# Shaping a Minibinder Against CheD

A tyrosine on a strand of the target, the probable chemoreceptor glutamine deamidase CheD from Clostridia, offered a binder both a ring to pack against and a hydroxyl for hydrogen bonding. An 83-residue minibinder was modelled against the surrounding surface. Every structure and outcome described here was computed, and none was confirmed by experiment.

Target: MEILTIGIAESKIARSPDKLATYGLGSCIGLVLYDPVIKIGGMVHIMLPAAPKDTRDINKFKFADTGVTELIRMMLREGAIKDRLVAKAAGGANMFSSLNSNILNIGQRNKEMCEKILRENNIVLAGEDTGGSSGRSIEFCCESSILQVRSVSPKSIKYI

Starting binder: DDEFMTEEERRIEFRNRVEAIRAEFEAIRQEAREGGEDDDEALETAEQILDEMIEDARRNGDVRWLAALLSLKRMIEERRRQQ

Computed backbone of the complex, before any changes:
């Protein structure tokens, strides 16, 4: 059993019994796609909602629209079946919820874009721990399909 | 609590937080400049957010986070002078 760590704006795929982890999800989203039949999971650490209009030489995993789409493609290339994919997500905090500008609530915008891409691909969001004002770190187990979410202030652990 | 997160996990978490907040502020600044129709309110609001984060870090005694936020504030101020 190995824990594969992904960095910000990165993505990796793992198979049972391995785990995927990422850290420091403030406004960022950690999104998992999982095929429960063959027990393959993929995780992406999304920073921003949408790729810029000039997409030449961009890191697709930095953005929700391109990063979730690319993770879907990666899962299919590894043998996952699209109709079996389920998603789980965490993050998307608004660290300063007193501000009224949509431009400043990047966490909510990340969440909404992830949801949009999932709906367009008919992928169910089976669990989420998004929003709020707490930073999070996550670990996904390909064997159990459980996403552990550790929040840092106040400290708490959820399993979704 | 060490059982909550290991020292290595804390280092990675911190590094990712710093990188993410830098990218967020750069994206906010870029959107404000490219919008053309908005005044500098978005940029002022982004700087207000940063000032609130700095004050919160001071109040909590989070010295490393405070240093990272002050560094980011200096970068933003320097970029404003060049623009």
């Amino acid at each position: 059993m190995e824990i594969l760590t992904i960095g910000i704006a990165e993505s990796k795929i793992a198979r049972s019994p391995d785990k995927l982890a990422t850290y420091g999800l403030g406004s960022c989203i950690g999104l998992v796609l999982y095929d429960p039949v063959i027990k393959i999971g993929g995780m992406v650490h999304i920073m921003l909602p949408a790729a810029p209009k000039d997409t030449r030489d961009i890191n697709k995993f930095k953005f929700a629209d391109t990063g979730v789409t690319e993770l879907i493609r990666m899962m299919l290339r590894e043998g996952a079946i699209k109709d079996r994919l389920v998603a789980k997500a965490a993050g998307g905090a608004n660290m300063f919820s007193s501000l009224n500008s949509n431009i400043l609530n990047i966490g909510q915008r990340n969440k909404e874009m992830c949801e949009k891409i999932l709906r367009e691909n008919n992928i169910v969001l089976a669990g989420e721990d998004t929003g709020g004002s707490s930073g999070r770190s996550i670990e996904f187990c390909c064997e159990s399909s459980i996403l552990q979410v550790r929040s840092v202030s106040p400290k708490s652990i959820k399993y979704i | 609590d060490d059982e909550f997160m290991t020292e290595e996990e804390r280092r990675i978490e911190f590094r990712n937080r710093v990188e993410a907040i830098r990218a967020e502020f750069e994206a906010i600044r870029q959107e404000a400049r490219e919008g053309g129709e908005d005044d500098d309110e978005a940029l002022e609001t982004a700087e207000q957010i940063l000032d609130e984060m700095i004050e919160d870090a001071r109040r909590n005694g989070d010295v490393r986070w405070l240093a990272a936020l002050l560094s980011l504030k200096r970068m933003i101020e320097e970029r404003r002078r060049q623009q």

In the starting model, the binder's first helix ran from the target's tyrosine, Y23, past S27 to L48, I106 and R109. The binder's F4, in the preceding loop, rested against target R150 and its neighbours, and its second helix met a target loop bearing F96, L99 and L104. Each mutant was made from and compared with the baseline, the best design up to that point. Swaps always refer to the binder.

## The polar contacts of helix 1 and the F96 loop

The first mutant combined E9M and E24D in helix 1. E9 had packed against and hydrogen-bonded to target Y23 and formed a salt bridge with R150, while E24 had hydrogen-bonded to target S27 and touched I106. Compared with the baseline, this binder showed a large loss of predicted affinity. It could not be placed reliably on the target, so no contacts were available to explain the loss.

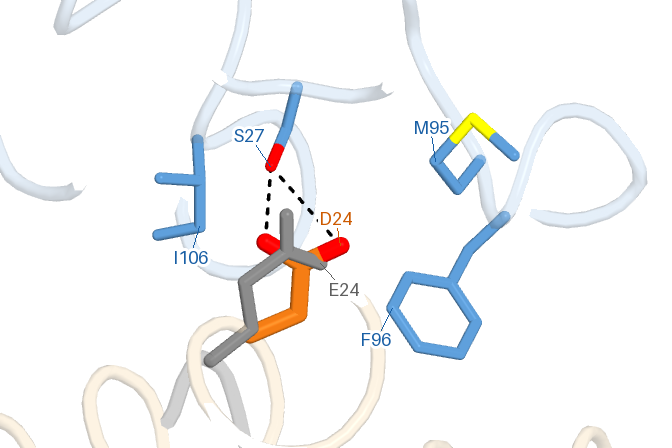
The E24D swap, with the old side chain in gray, the new one in orange, and target S27, M95, F96 and I106 in blue. Dashes in these pictures mark polar contacts in a single prediction; the discussion ignores those that don't recur across predictions.

The next mutant paired E9Q, at the glutamate that met target Y23 and R150, with M53L, at a helix 2 methionine lying on target F96. Binding was expected to be weaker than the baseline's. Q9 kept the Y23 contacts but, being uncharged, lost the salt bridge. L53 still touched F96, as binder I21 now did too. This mutant alone could not apportion the blame.

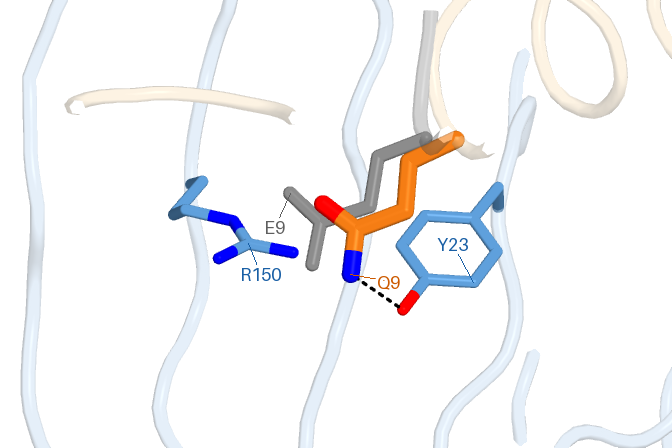
The E9Q swap beside target Y23 and R150.

R17Q replaced a helix 1 arginine that only grazed target G24. It was predicted to be a setback. Q17 grazed target G26 instead, while binder I21 and I49 gained contacts with target F96 and S101, respectively. Binder R10 also came near target K155, and repulsion between these positive charges may have contributed.

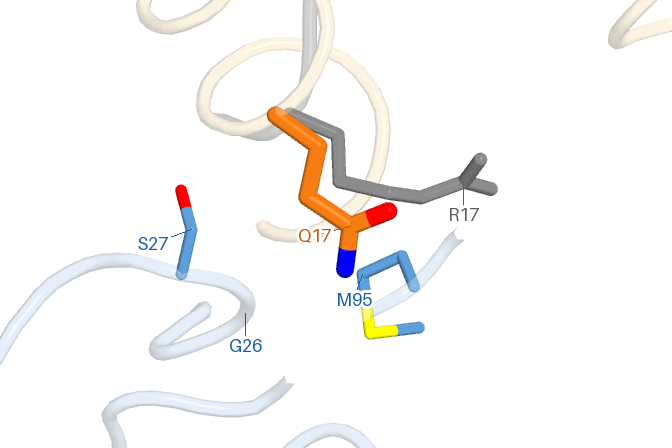
The R17Q swap near target G26, S27 and M95, with the old binder laid onto the new pose.

M53L was then made alone, again replacing the methionine on target F96. Relative to the baseline, the binder lost predicted affinity. L53 touched target F96 and L99, but the binder sat differently on the target. A branched leucine may have fitted the original arrangement less easily than a flexible, unbranched side chain.

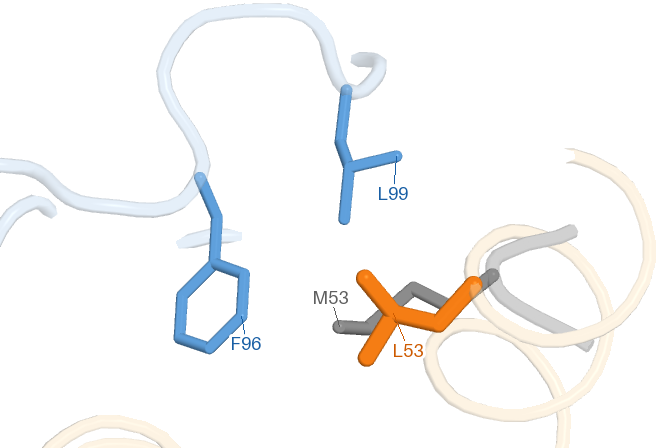
The M53L swap near target F96 and L99, with the old binder laid onto the new pose.

## Helix 1, from the L48 patch to Y23

A27L enlarged a helix 1 alanine that touched target L48. Binding was expected to be stronger than the baseline's, and this mutant became the new baseline. L27 kept L48 and also reached target I106, so the gain probably came from spanning a hydrophobic patch too wide for a methyl group.

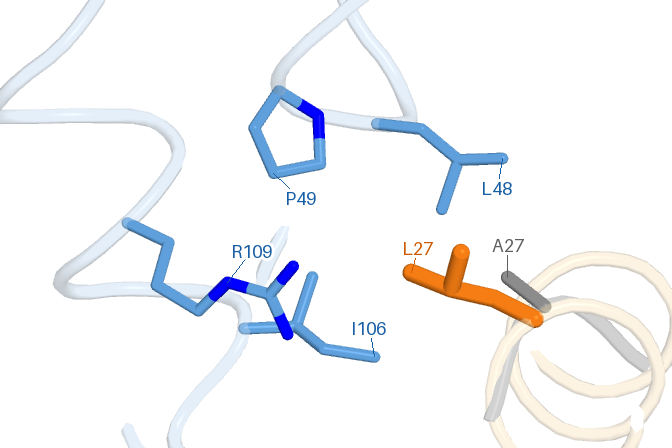
The A27L swap among target L48, P49, I106 and R109.

A23E and E24W changed adjacent residues. A23 had lightly brushed target M47, L48 and K62, and E24 had engaged target S27 and I106. The pair was predicted to be a major setback. E23 touched M47 and formed a salt bridge with K62, while W24 lay against target I103, L104 and I106 and hydrogen-bonded to the I103 backbone. These additions may have failed to repay the lost S27 bond, although neither swap was tested alone.

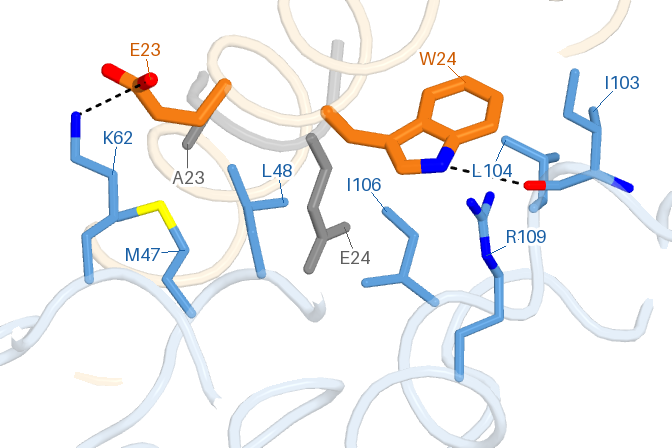
The E24W and A23E swaps with target residues including M47, K62, I103, L104 and I106.

E9Q by itself removed the charge from the glutamate that contacted target Y23 and R150. Against the baseline, predicted affinity was essentially unchanged, and the swap was not kept. Q9 retained the packing and hydrogen bond with Y23, suggesting that the salt bridge added little. Ion pairs often contribute modestly because both partners must give up contact with water.

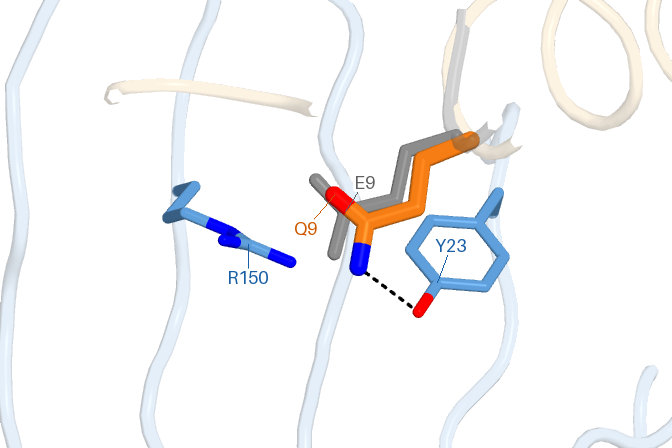
The E9Q swap with target Y23 and R150.

Another mutant joined E19R to L27I. E19 had rested on target I8, and L27 on target L48 and I106. Expected binding fell below the baseline's. R19 still touched I8, but I27 reached only L48. Isoleucine branches closer to the backbone than leucine and may have spanned the patch less well, though the charge reversal at position 19 could also have mattered.

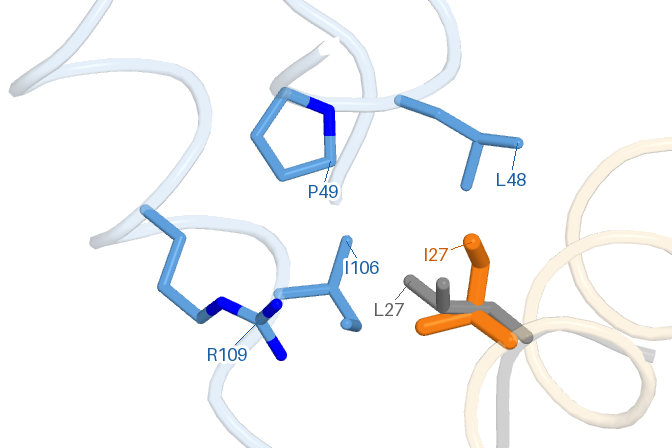
The L27I swap among target L48, P49, I106 and R109.

E9R and E24L replaced the glutamates that hydrogen-bonded to target Y23 and S27. The prediction pointed to a setback. R9 now touched target V152, and L24 lay against target I103, L104 and I106. The binder shifted, gaining contacts through its I12 and A20, while its F4 lost hold of target R150 and K155. The new packing apparently did not make up for the missing hydrogen bonds.

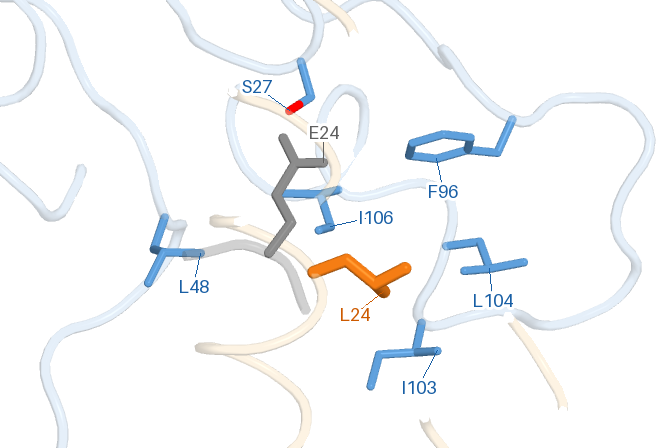
The E24L swap with target residues including S27, I103, L104 and I106.

E9K and E24K put lysines in place of the same partners of target Y23 and S27. Compared with the baseline, this binder showed a steep drop in predicted affinity. K9 still touched Y23 and K24 touched target I106, but neither made a hydrogen bond. Despite new contacts elsewhere, binder F4 again lost its backbone hydrogen bond with target R150. Lysine cannot accept a hydrogen bond as glutamate does, which may explain part of the loss.

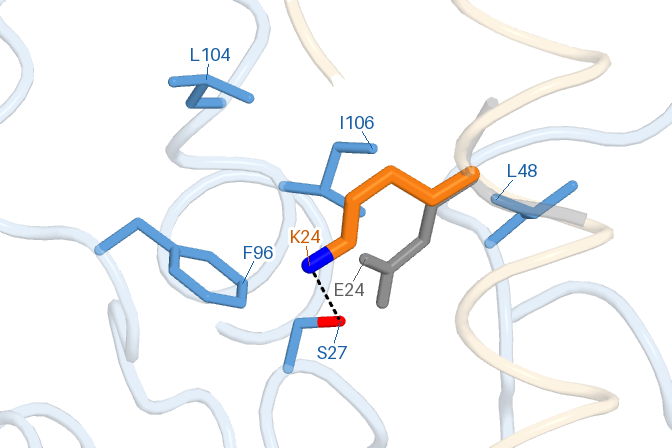
The E24K swap near target S27, L48, F96, L104 and I106.

## Helix 2 and the middle of helix 1

I49F replaced a helix 2 isoleucine that, in the baseline, touched target F96. Binding was expected to exceed the baseline's, and the swap was carried forward with A27L. F49 had the same partner, so the benefit plausibly came from broader packing between aromatic rings.

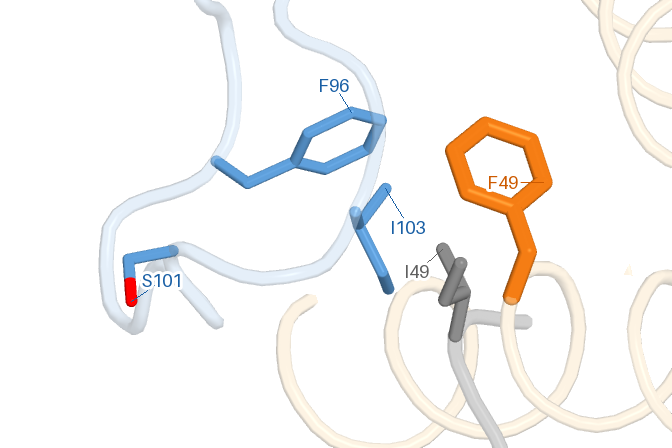
The I49F swap beside target F96, S101 and I103.

N16Q was combined with E24Y. N16 had touched target I8 and hydrogen-bonded to the Y23 backbone, while E24 had held target S27 and I106. The combination was predicted to be a severe setback. Q16 touched target G7 and I8, and Y24 packed against target S27, L48 and I106 while bonding to the C28 backbone. Both original hydrogen bonds were gone, and either loss could have been responsible.

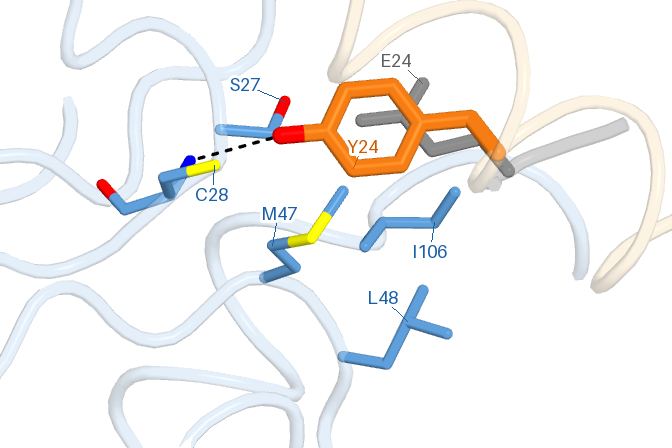
The E24Y swap among target S27, C28, M47, L48 and I106.

E13A and M53R altered both helices, where E13 had touched target G24 and M53 had touched target F96. Relative to the baseline, the binder gained predicted affinity, and both swaps were kept. A13 lay against target Y23, and R53 stayed on F96. Alanine favours helices, and arginine offers a flexible chain whose charge can interact with an aromatic ring. Either might have helped, but their effects were not separated.

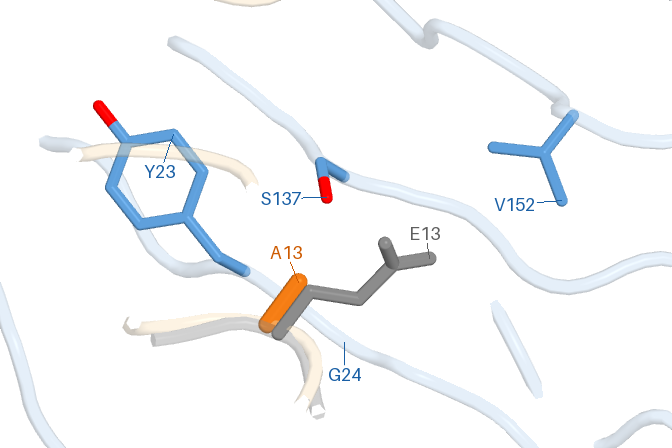
The E13A swap near target Y23, G24, S137 and V152.

## Around I8, Y23 and F96

A20L enlarged a helix 1 alanine that made only glancing contact with target I8, C28 and M47. Binding was expected to be far weaker than the baseline's. L20 packed against those same residues, but binder R17 lost its contact with target G24. The leucine probably crowded a tight space and kept the helix from seating properly.

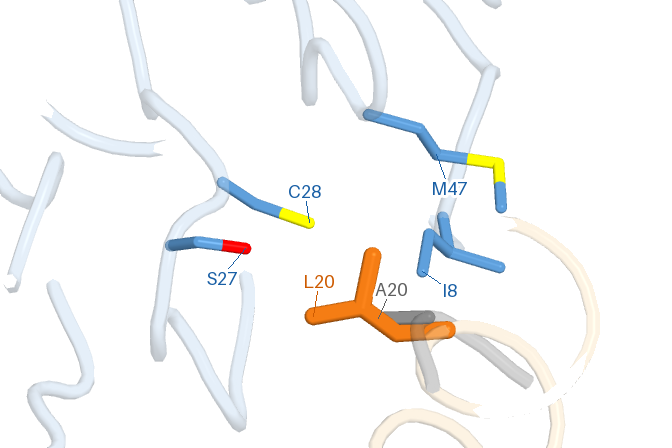
The A20L swap among target I8, S27, C28 and M47.

E9Q was made again on the updated baseline, where E9 still engaged target Y23 and R150. It was predicted to be a wash and was not retained. Q9 kept Y23 and lost the salt bridge, while binder M5 gained a contact with target S137. Once more, the charge seemed dispensable.

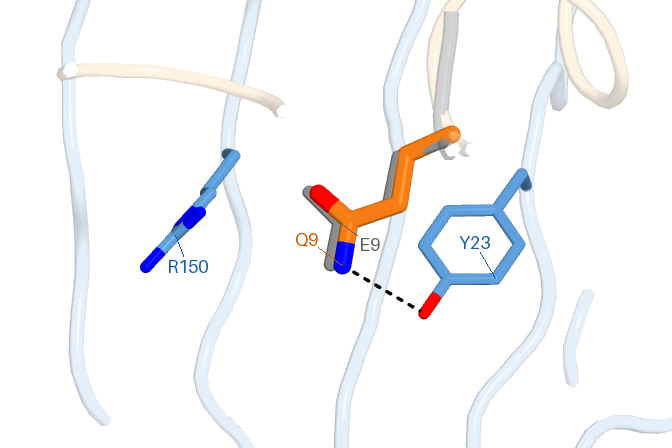
The E9Q swap alongside target Y23 and R150.

F49Y added a hydroxyl to a ring that now lay against target F96 and L104. Predicted affinity showed no real change from the baseline, so F49 stayed. Y49 kept F96 but not L104, suggesting that the pairing of rings mattered most here.

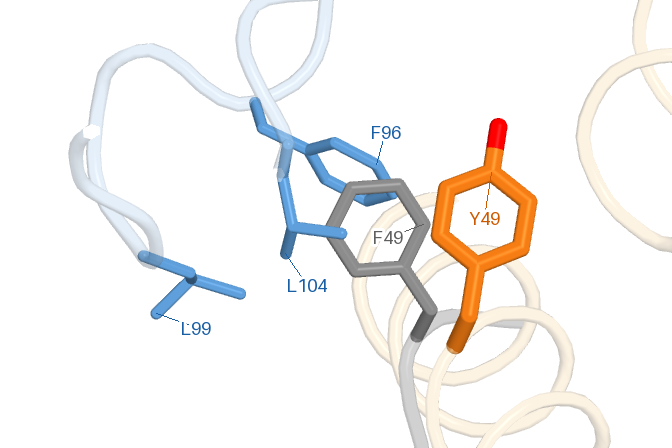
The F49Y swap beside target F96, L99 and L104.

E19L was paired with A20L. E19 had rested on target I8, and A20 had just reached target I8, C28 and M47. Expected binding was much weaker than the baseline's. L19 made little contact, and L20 pressed on C28 and M47. Binder E9 lost its hydrogen bond to target Y23, and binder A13 and R17 lost their packing on target Y23 and G24. Since A20L alone had fared poorly, crowding at position 20 was the likeliest cause.

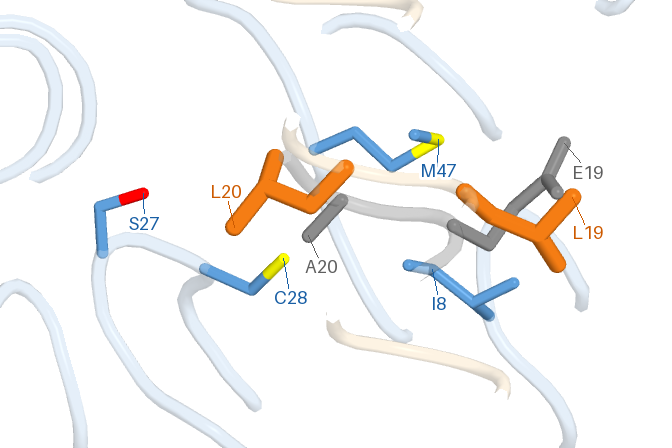
The A20L and E19L swaps near target I8, S27, C28 and M47.

R17H replaced the arginine that by now packed against target G24. The prediction indicated a wash, and the baseline was retained. H17 touched target G24 and L25. Histidine is mostly uncharged, so staying against G24, which the earlier glutamine had not done, may have mattered more than charge.

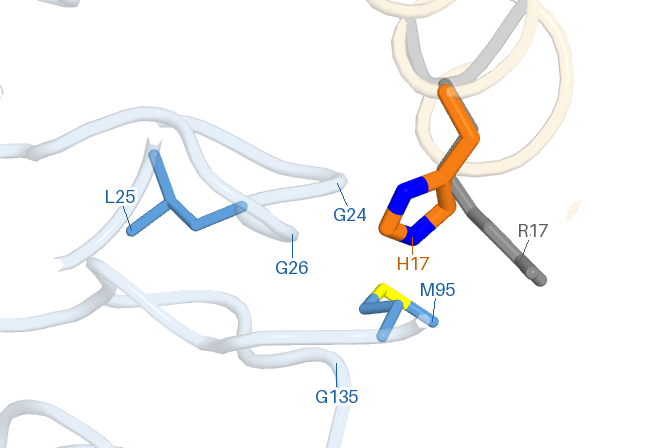
The R17H swap near target G24, L25, G26, M95 and G135.

## The whole interface

The best design carried E13A, A27L, I49F and M53R. Its predicted binding was far better than the starting binder's, and its interface was modelled with confidence.

Final binder: DDEFMTEEERRIAFRNRVEAIRAEFELIRQEAREGGEDDDEALETAEQFLDERIEDARRNGDVRWLAALLSLKRMIEERRRQQ

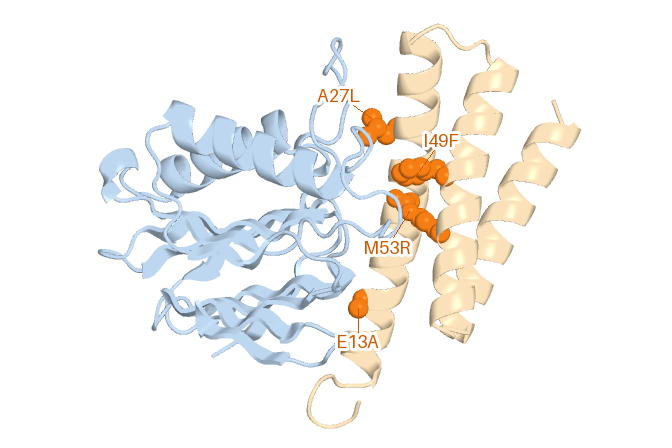
The final complex, with the target in pale blue, the binder in pale orange, and the side chains that differ from the start as orange spheres.

The predictions favoured added hydrophobic bulk at selected binder positions: leucine at 27 to span target L48 and I106, and an aromatic ring at 49 against target F96. Alanine at 13 and arginine at 53 were favoured as a pair. The binder's F4 against target R150, I12 against target Y23, and E31 paired with target R109 remained in the interface but were never varied.

Along helix 1, the predictions favoured keeping the hydrogen bonds. Binder position 9 accepted glutamate or glutamine as a partner for target Y23. Binder E24, bonded to target S27, and N16, bonded to the Y23 backbone, appeared worth preserving, although they were only ever changed alongside other swaps. Position 17 tolerated arginine or histidine.

The predictions disfavoured glutamine at 17, leucine at 53 and, most sharply among single swaps, leucine at 20, where the target appeared to leave room only for a small side chain such as alanine.